Editing a minibinder against the Stabilin-1 FAS1 domain

The surface this binder covers, on a FAS1 domain of mouse Stabilin-1, is a helical patch of aromatic, nonpolar and charged side chains bordered by loops and a strand. The minibinder has 76 residues and meets it mainly with an opening loop and three helices. Every structure here, like every gain, loss or tie, is estimated by computer rather than measured.

Target sequence: YGDIIQELEANAHFSAFSQWFKNSSITLPADSRVTALVPSESAIRRLSLEDQAFWLQPKMLPELARAHFLQGAFSEEELARLNGQQVATLSATTRWQIHNISGKVWVQNATVDVPDLLATNGILHIVSQVL

Starting binder: MKKFKLSDRSKTRSTALMLAFPEAREVYEKALKEGKSEEEAFQAGLNIFWEAVEKNNPEEIFEKAKKYYEEVIAKQ

This is the structural model for those sequences.
Amino acid sequence: YGDIIQELEANAHFSAFSQWFKNSSITLPADSRVTALVPSESAIRRLSLEDQAFWLQPKMLPELARAHFLQGAFSEEELARLNGQQVATLSATTRWQIHNISGKVWVQNATVDVPDLLATNGILHIVSQVL
Amino acid sequence: MKKFKLSDRSKTRSTALMLAFPEAREVYEKALKEGKSEEEAFQAGLNIFWEAVEKNNPEEIFEKAKKYYEEVIAKQ
């Protein structure tokens, strides 16, 4: 498997989020690992038109994209152990609350649906909602 | 003046970003102190914030928010 960017571009299940990331022009840290929280295609289709109009503008998209990357590589099991704690994202204004509820891992209000997709510089999880 | 009827999640996130801008923060906080609803305060602050967004590039918006949260909020 490649790095996070290569994995985002290679998988059709990441098509919309990959486009968001590309259009955002944000960069990932060179010397550390990240966790990509990739909304499913259906989660992206469920965004309201007003949320889309607000977030997908070039001036706002970078902050939306940054919030989908946790600082550090966390497997689903590692996230589960963080129950009740917050994890920093690449957005300076955004930390996500982690919950482990009956074995199901939540990042804020999104579930981790397809966990532990590996990359050379981190881990990807498919999540149930746009964060 | 653009009004966004955002989801609760989007309002929370945009409020955090908006509060990094002093002029928008002042308007938002004043509206709350005057007894206006959270939605009214959000829209008032958002209008001011949006003018700043339109005049700045995305990196300037990010750096302003980062500085505010690292220097002001993280130390509270």
């Amino acid at each position: 498997y490649g790095d996070i960017i290569q994995e985002l571009e290679a998988n059709a299940h990441f098509s919309a989020f990959s486009q968001w990331f590309k259009n955002s022009s944000i960069t990932l840290p060179a010397d550390s690992r990240v966790t990509a929280l990739v909304p499913s295609e259906s989660a992206i289709r469920r965004l309201s038109l007003e949320d889309q109009a607000f977030w997908l503008q070039p001036k706002m998209l970078p902050e939306l994209a940054r919030a989908h990357f946790l600082q550090g590589a966390f497997s689903e099991e590692e996230l589960a152990r963080l129950n009740g704690q917050q994890v920093a994202t690449l957005s300076a204004t955004t930390r996500w609350q982690i919950h482990n509820i009956s074995g199901k891992v939540w990042v804020q209000n999104a579930t981790v649906d397809v966990p532990d997709l590996l990359a050379t510089n981190g881990i990807l999880h498919i999540v149930s909602q746009v964060l | 003046m653009k009004k966004f009827k955002l989801s609760d999640r989007s309002k929370t996130r945009s409020t955090a970003l908006m509060l990094a801008f002093p002029e928008a923060r002042e308007v938002y906080e004043k509206a709350l102190k005057e007894g206006k609803s959270e939605e009214e305060a959000f829209q008032a602050g958002l209008n001011i914030f949006w003018e700043a967004v339109e005049k700045n590039n995305p990196e300037e918006i990010f750096e302003k928010a980062k500085k505010y949260y690292e220097e002001v909020i993280a130390k509270q």

Each variant is made from, and compared with, the best design so far, called the incumbent. Residues are the binder's unless marked as the target's.

What comes of tryptophan in place of Ser14 and glutamate in place of Lys55? The variant is predicted to bind far worse. Ser14 rests against target Phe54 and Lys55 grazes target Lys59, but the variant has no reliable placement. Crowding by tryptophan is one possible cause.

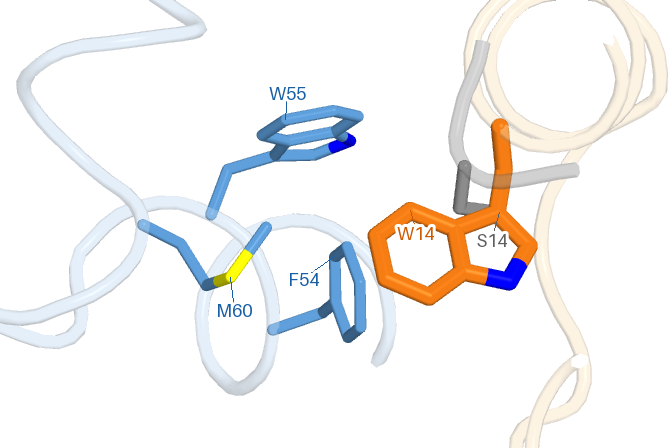
Tryptophan (orange) in place of Ser14 (gray), with target Phe54, Trp55 and Met60 (blue). In every panel, a dashed line is a polar contact in that particular model; the discussion ignores those that don't recur across predictions.

How does methionine in place of Arg13 fare? It is predicted to boost binding greatly, and the variant becomes the incumbent. The arginine, in the first helix, lies against target Trp55 and Trp96 and hydrogen-bonds to the backbone of target Glu63 and Leu131. Methionine instead nestles among target Trp55, Glu63, Leu64 and Ala67, suggesting that this largely nonpolar spot prefers a flexible, uncharged side chain. Elsewhere, Phe62 gains contact with target Met60.

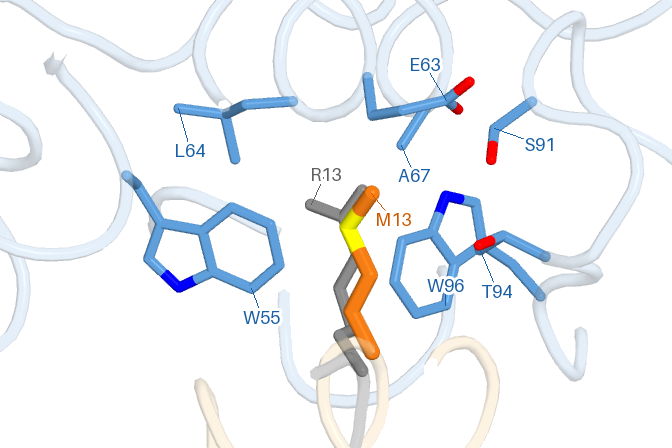
Methionine in place of Arg13, with target Trp55, Glu63, Leu64 and Ala67.

What about alanine in place of both Phe49 and Val53, with arginine in place of Tyr69? The result is far inferior by the score. In the incumbent, Phe49 brushes target Met60, Val53 meets target Lys59 and Tyr69 leans on target Thr93. The new contacts are uncertain, though the alanines probably remove useful packing.

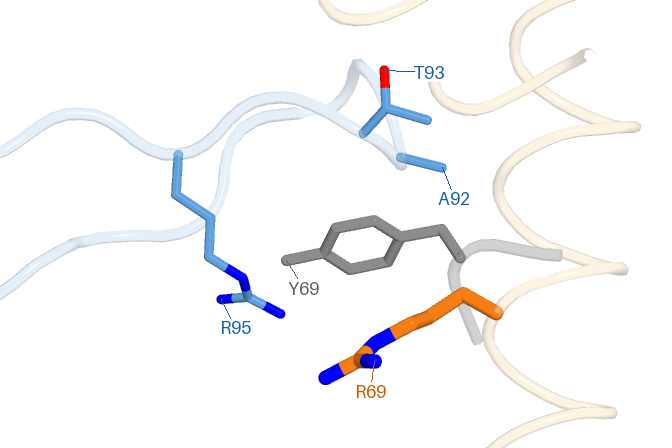
Arginine in place of Tyr69, overlaid on the incumbent's pose, with target Ala92, Thr93 and Arg95.

What follows from glycine in place of Phe4, serine in place of Ala65 and tryptophan in place of Tyr69? Together they are predicted to diminish binding sharply. Phe4 touches target Phe54 and the other two sit by target Thr93. No dependable pose emerges, and losing the Phe4 ring is only one candidate explanation.

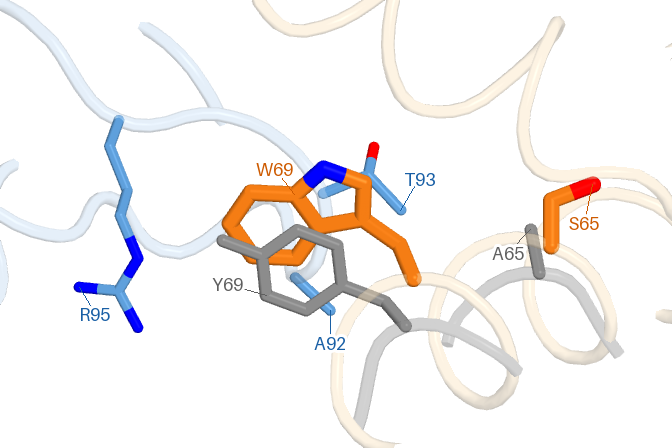
Tryptophan in place of Tyr69 and serine in place of Ala65, overlaid on the incumbent's pose near target Ala92 and Thr93.

How do arginine in place of Leu6, glutamate in place of Leu46 and tyrosine in place of Phe62 perform? This variant is predicted to bind much worse. Both leucines cover target Phe54, while Phe62 contacts target Met60 and Glu63. The variant cannot be placed with confidence, perhaps because charges make poor substitutes for leucines around an aromatic ring.

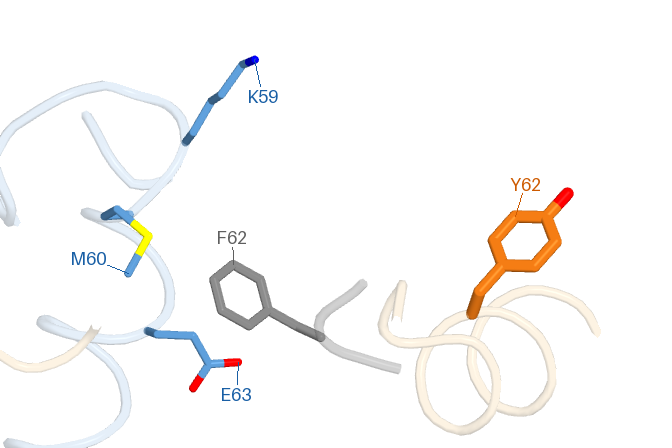
Tyrosine in place of Phe62, superimposed on the incumbent's pose, with target Lys59, Met60 and Glu63.

And lysine in place of Arg9, phenylalanine in place of Leu17 and alanine in place of Glu59? By the score, the combination is greatly inferior. Arg9 hydrogen-bonds to the target's Gln129 and Val130 backbone, Leu17 touches target Trp55, and Glu59 has no consistent partner. With the new pose unresolved, lysine's shorter reach and phenylalanine's bulk are both suspects.

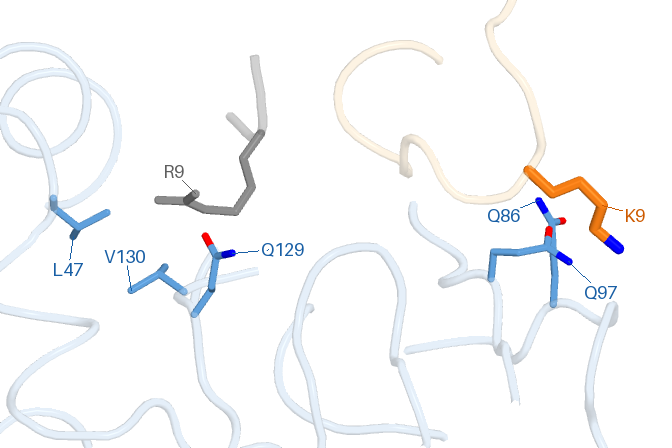
Lysine in place of Arg9, overlaid on the incumbent's pose, with target Gln129 and Val130.

What happens with asparagine in place of Arg9, glycine in place of Ala16 and valine in place of Ala65? The variant is predicted to bind better, and all three edits carry forward. Asn9 keeps the hydrogen bond to the backbone of target Val130, trades target Gln129 for target Asn109 as a bonding partner, and touches target Leu131. Positions 16 and 65 only skim target Thr93, before and after. A short amide plausibly suits these target loops, but its contribution is not isolated.

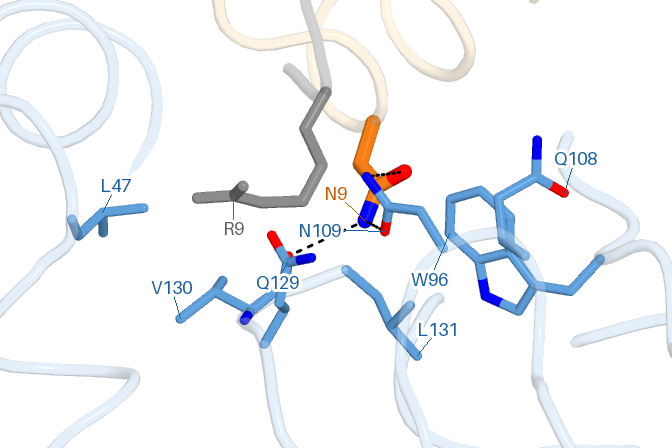
Asparagine in place of Arg9, with target Asn109, Gln129, Val130 and Leu131.

Where do serine in place of Met13, glutamate in place of Gly16 and histidine in place of Phe62 lead? They are predicted to diminish binding greatly. Met13 sits among target Trp55, Glu63, Ala67 and Trp96, Gly16 is near target Thr93, and Phe62 covers target Met60. No trustworthy arrangement remains, possibly because polar groups replace nonpolar packing.

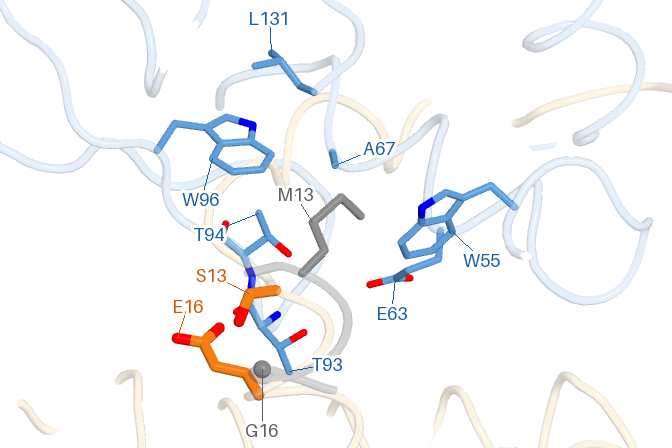
Serine in place of Met13 and glutamate in place of Gly16, overlaid on the incumbent's pose, with target Trp55, Thr93 and Trp96.

What of arginine in place of Lys3, leucine in place of Ser10 and phenylalanine in place of Tyr69? The variant is much inferior by the score. Lys3 makes no lasting contact and Tyr69 touches target Ala92 and Thr93, while Ser10 hydrogen-bonds to target Asp51 and Trp55. Leucine's side chain cannot form those bonds, which may help explain why the variant's position is uncertain.

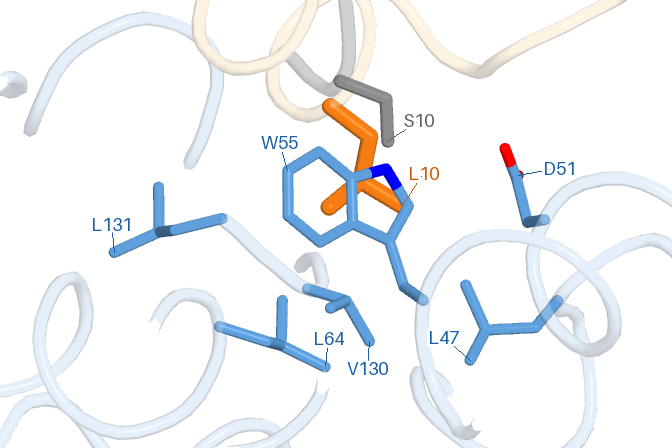
Leucine in place of Ser10, with target Asp51 and Trp55.

What if arginine in place of Lys3 comes with threonine in place of Ser7 and proline in place of Tyr69? This design is predicted to bind far worse. Its own contacts are unresolved, but threonine's extra methyl could disturb the hydrogen bonds from Ser7 to target Asp51, and proline could distort the fourth helix beside target Ala92 and Thr93.

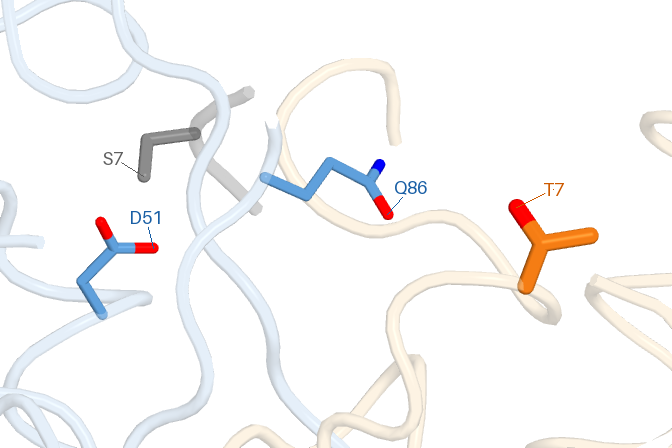
Threonine in place of Ser7, superimposed on the incumbent's pose, with target Asp51.

What does aspartate in place of Val65 do alone? It is predicted to diminish binding steeply. Either side chain only grazes target Thr93, and Leu6 gains contact with target Glu50, so the contacts do not explain the drop. Aspartate's charge or poor helix-forming tendency may be responsible.

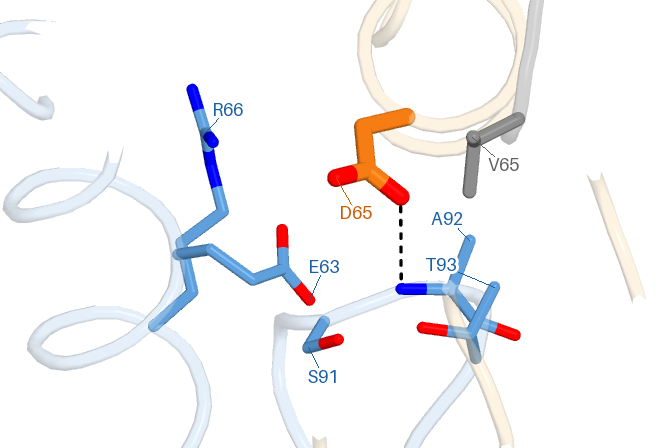
Aspartate in place of Val65, with the old binder overlaid on the new pose near target Glu63, Arg66 and Thr93.

How about isoleucine in place of Thr12 and tyrosine in place of Trp50? The pair is superior by the score, giving a new incumbent. Ile12 keeps threonine's contact with target Trp96 and adds target Gln108. In the third helix, Tyr50 still lies against target Phe54 and Gln57, giving up target Met60 but gaining a hydrogen bond to that glutamine. Added nonpolar surface, the new bond or both could account for the gain.

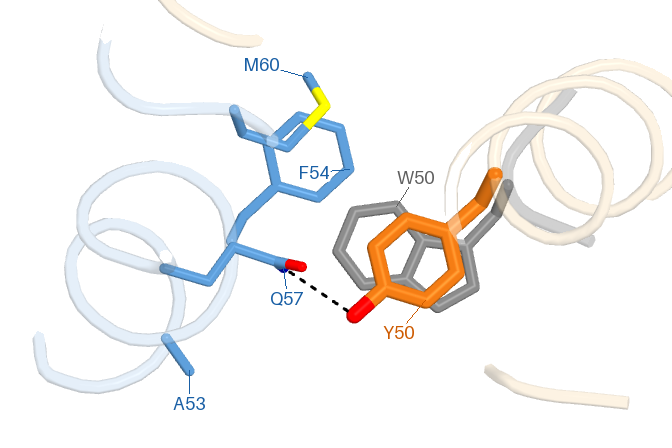
Tyrosine in place of Trp50, with target Phe54, Gln57 and Met60.

What results from proline in place of Gly16 and tryptophan in place of Lys66? The variant is predicted to bind much worse. Gly16 skims target Thr93 and Lys66 rests on target Ala92, but their replacements cannot be reliably located. Proline may kink the first helix, or tryptophan may be too large.

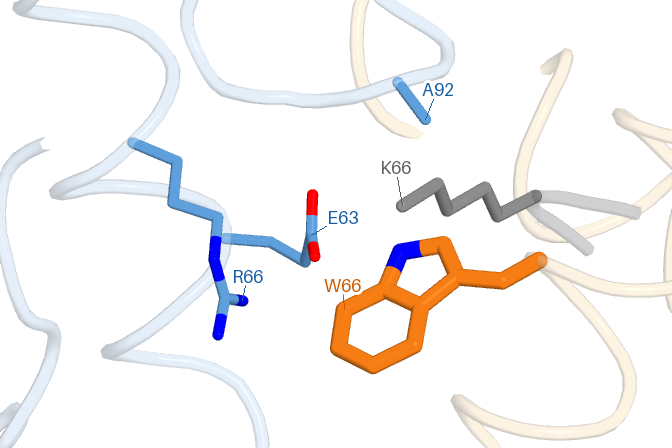
Tryptophan in place of Lys66, with target Glu63, Arg66 and Ala92.

Does leucine in place of Asn9 make a difference? This single edit is predicted to diminish binding greatly. Leucine is similar in size but lacks the amide that can hydrogen-bond to the target's Asn109 and Val130 backbone. No convincing pose survives, suggesting that polar bonding matters here.

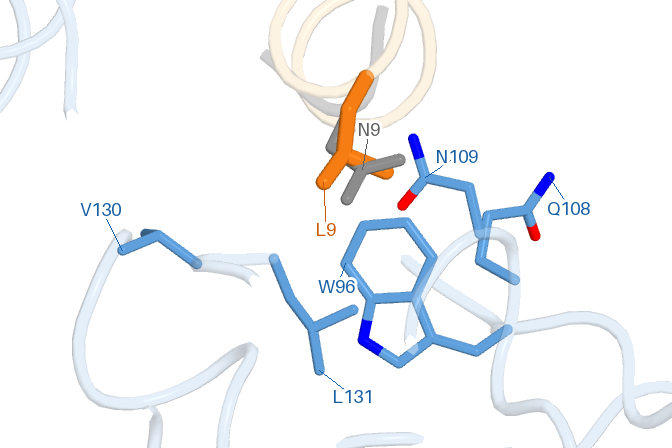
Leucine in place of Asn9, overlaid on the incumbent's pose, with target Asn109, Val130 and Leu131.

How do leucine in place of Phe4 and phenylalanine in place of Lys5 fare? By the score, they are far inferior. In the opening loop, Phe4 meets target Phe54 and Lys5 meets target Glu50. The new geometry is uncertain, but the edits remove a ring beside a ring and a positive charge beside an acid, either of which could matter.

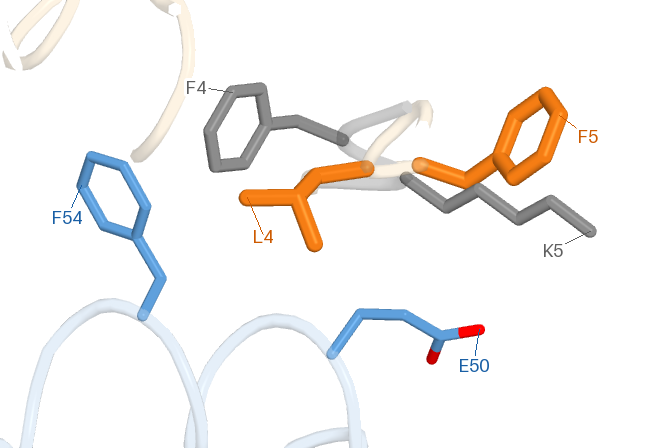
Phenylalanine in place of Lys5 and leucine in place of Phe4, with target Glu50 and Phe54.

What about aspartate in place of Ser7 with methionine in place of Asn56? The variant is predicted to bind far worse. Ser7 hydrogen-bonds to target Asp51, and Asn56 uses its backbone to bond to target Lys59. No reliable complex emerges, and repulsion between the two aspartates is a reasonable guess.

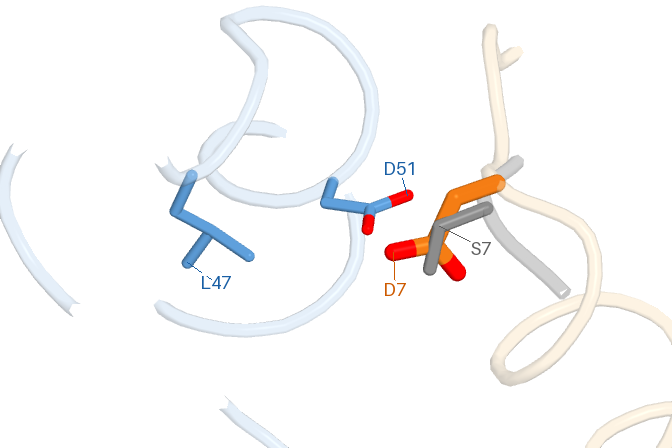
Aspartate in place of Ser7, overlaid on the incumbent's pose, with target Leu47 and Asp51.

What comes of aspartate in place of Glu54? Predicted binding is about unchanged, and the incumbent stays. A salt bridge to target Lys59 replaces a backbone hydrogen bond to it, and Tyr50 also reaches that lysine. However, Val53 loses its own bond there, and both Phe49 and Val53 lose contact with target Met60, so gains and losses may cancel.

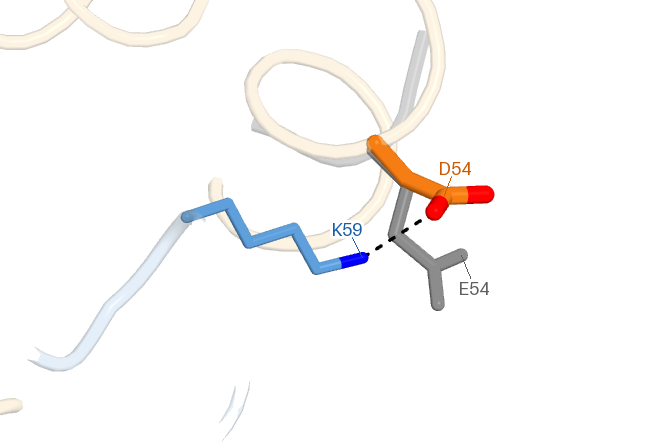
Aspartate in place of Glu54, with target Lys59.

And lysine in place of Ser7 with aspartate in place of Asn56? These are predicted to diminish binding severely. The original residues hydrogen-bond to target Asp51 and Lys59 respectively. Although the new charges look complementary, the variant has no dependable placement; lysine may be too long for serine's spot.

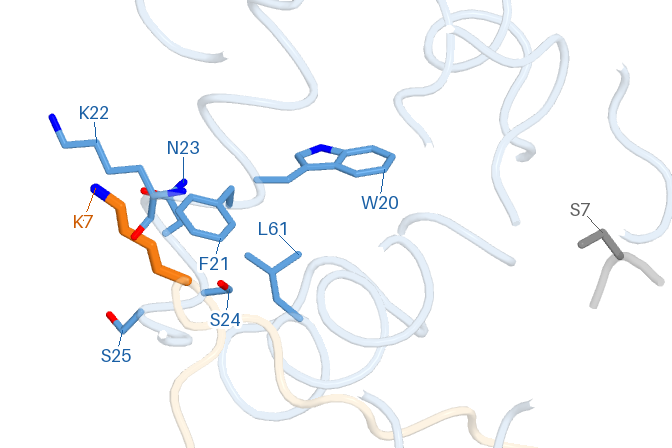
Lysine in place of Ser7, superimposed on the incumbent's pose, with target Trp20, Phe21 and Lys22.

What follows from alanine in place of Ser7, methionine in place of Asn9 and valine in place of Phe49? The variant is greatly inferior by the score. Its contacts are unresolved, but it removes side chains able to hydrogen-bond to target Asp51 and Asn109 and shrinks the one against target Met60. Any of these losses could contribute.

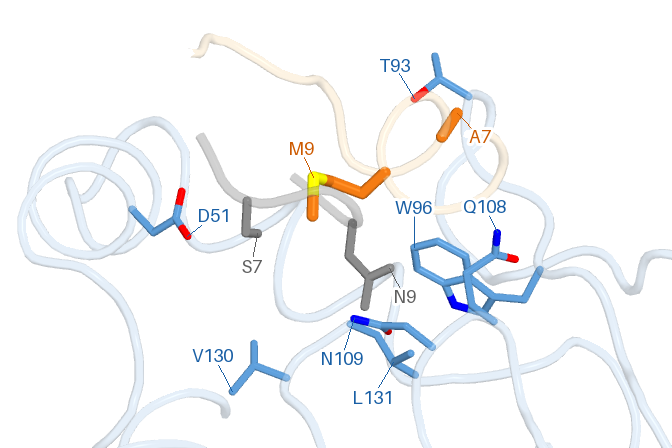
Methionine in place of Asn9 and alanine in place of Ser7, with target Asp51, Asn109 and Val130.

Which design is best overall? It has asparagine in place of Arg9, isoleucine in place of Thr12, methionine in place of Arg13, glycine in place of Ala16, tyrosine in place of Trp50 and valine in place of Ala65. It is predicted to bind far better than the start, with a confidently modelled interface.

Final binder: MKKFKLSDNSKIMSTGLMLAFPEAREVYEKALKEGKSEEEAFQAGLNIFYEAVEKNNPEEIFEKVKKYYEEVIAKQ

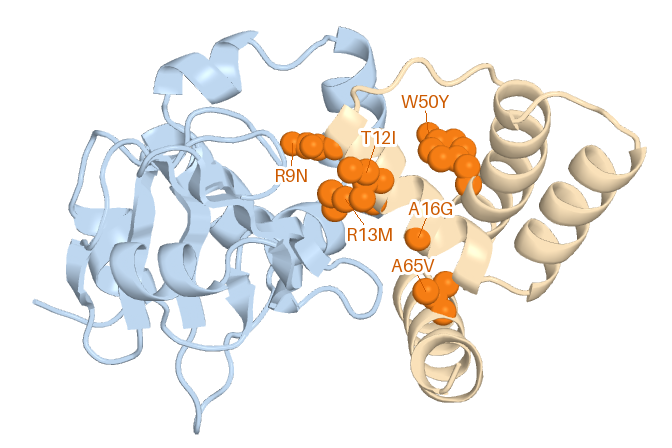
The final complex, with the target pale blue, the binder pale orange and side chains that differ from the start as orange spheres.

What does this target want from a binder? The predictions most directly favor a flexible nonpolar side chain at position 13, against target Trp55 and Trp96, and a hydrogen-bonding one such as asparagine at position 9. Combined edits suggest keeping small polar Ser7 and Ser10 by target Asp51, nonpolar Phe4, Leu6 and Leu46 around target Phe54, and aromatic Phe49 and Phe62 on target Met60. Ile12 and Tyr50 are favored as a pair.

The predictions disfavor leucine at position 9 and aspartate at position 65. Less certainly, they argue against prolines in the contacting helices, charges around target Phe54, and bulky replacements for the interface serines.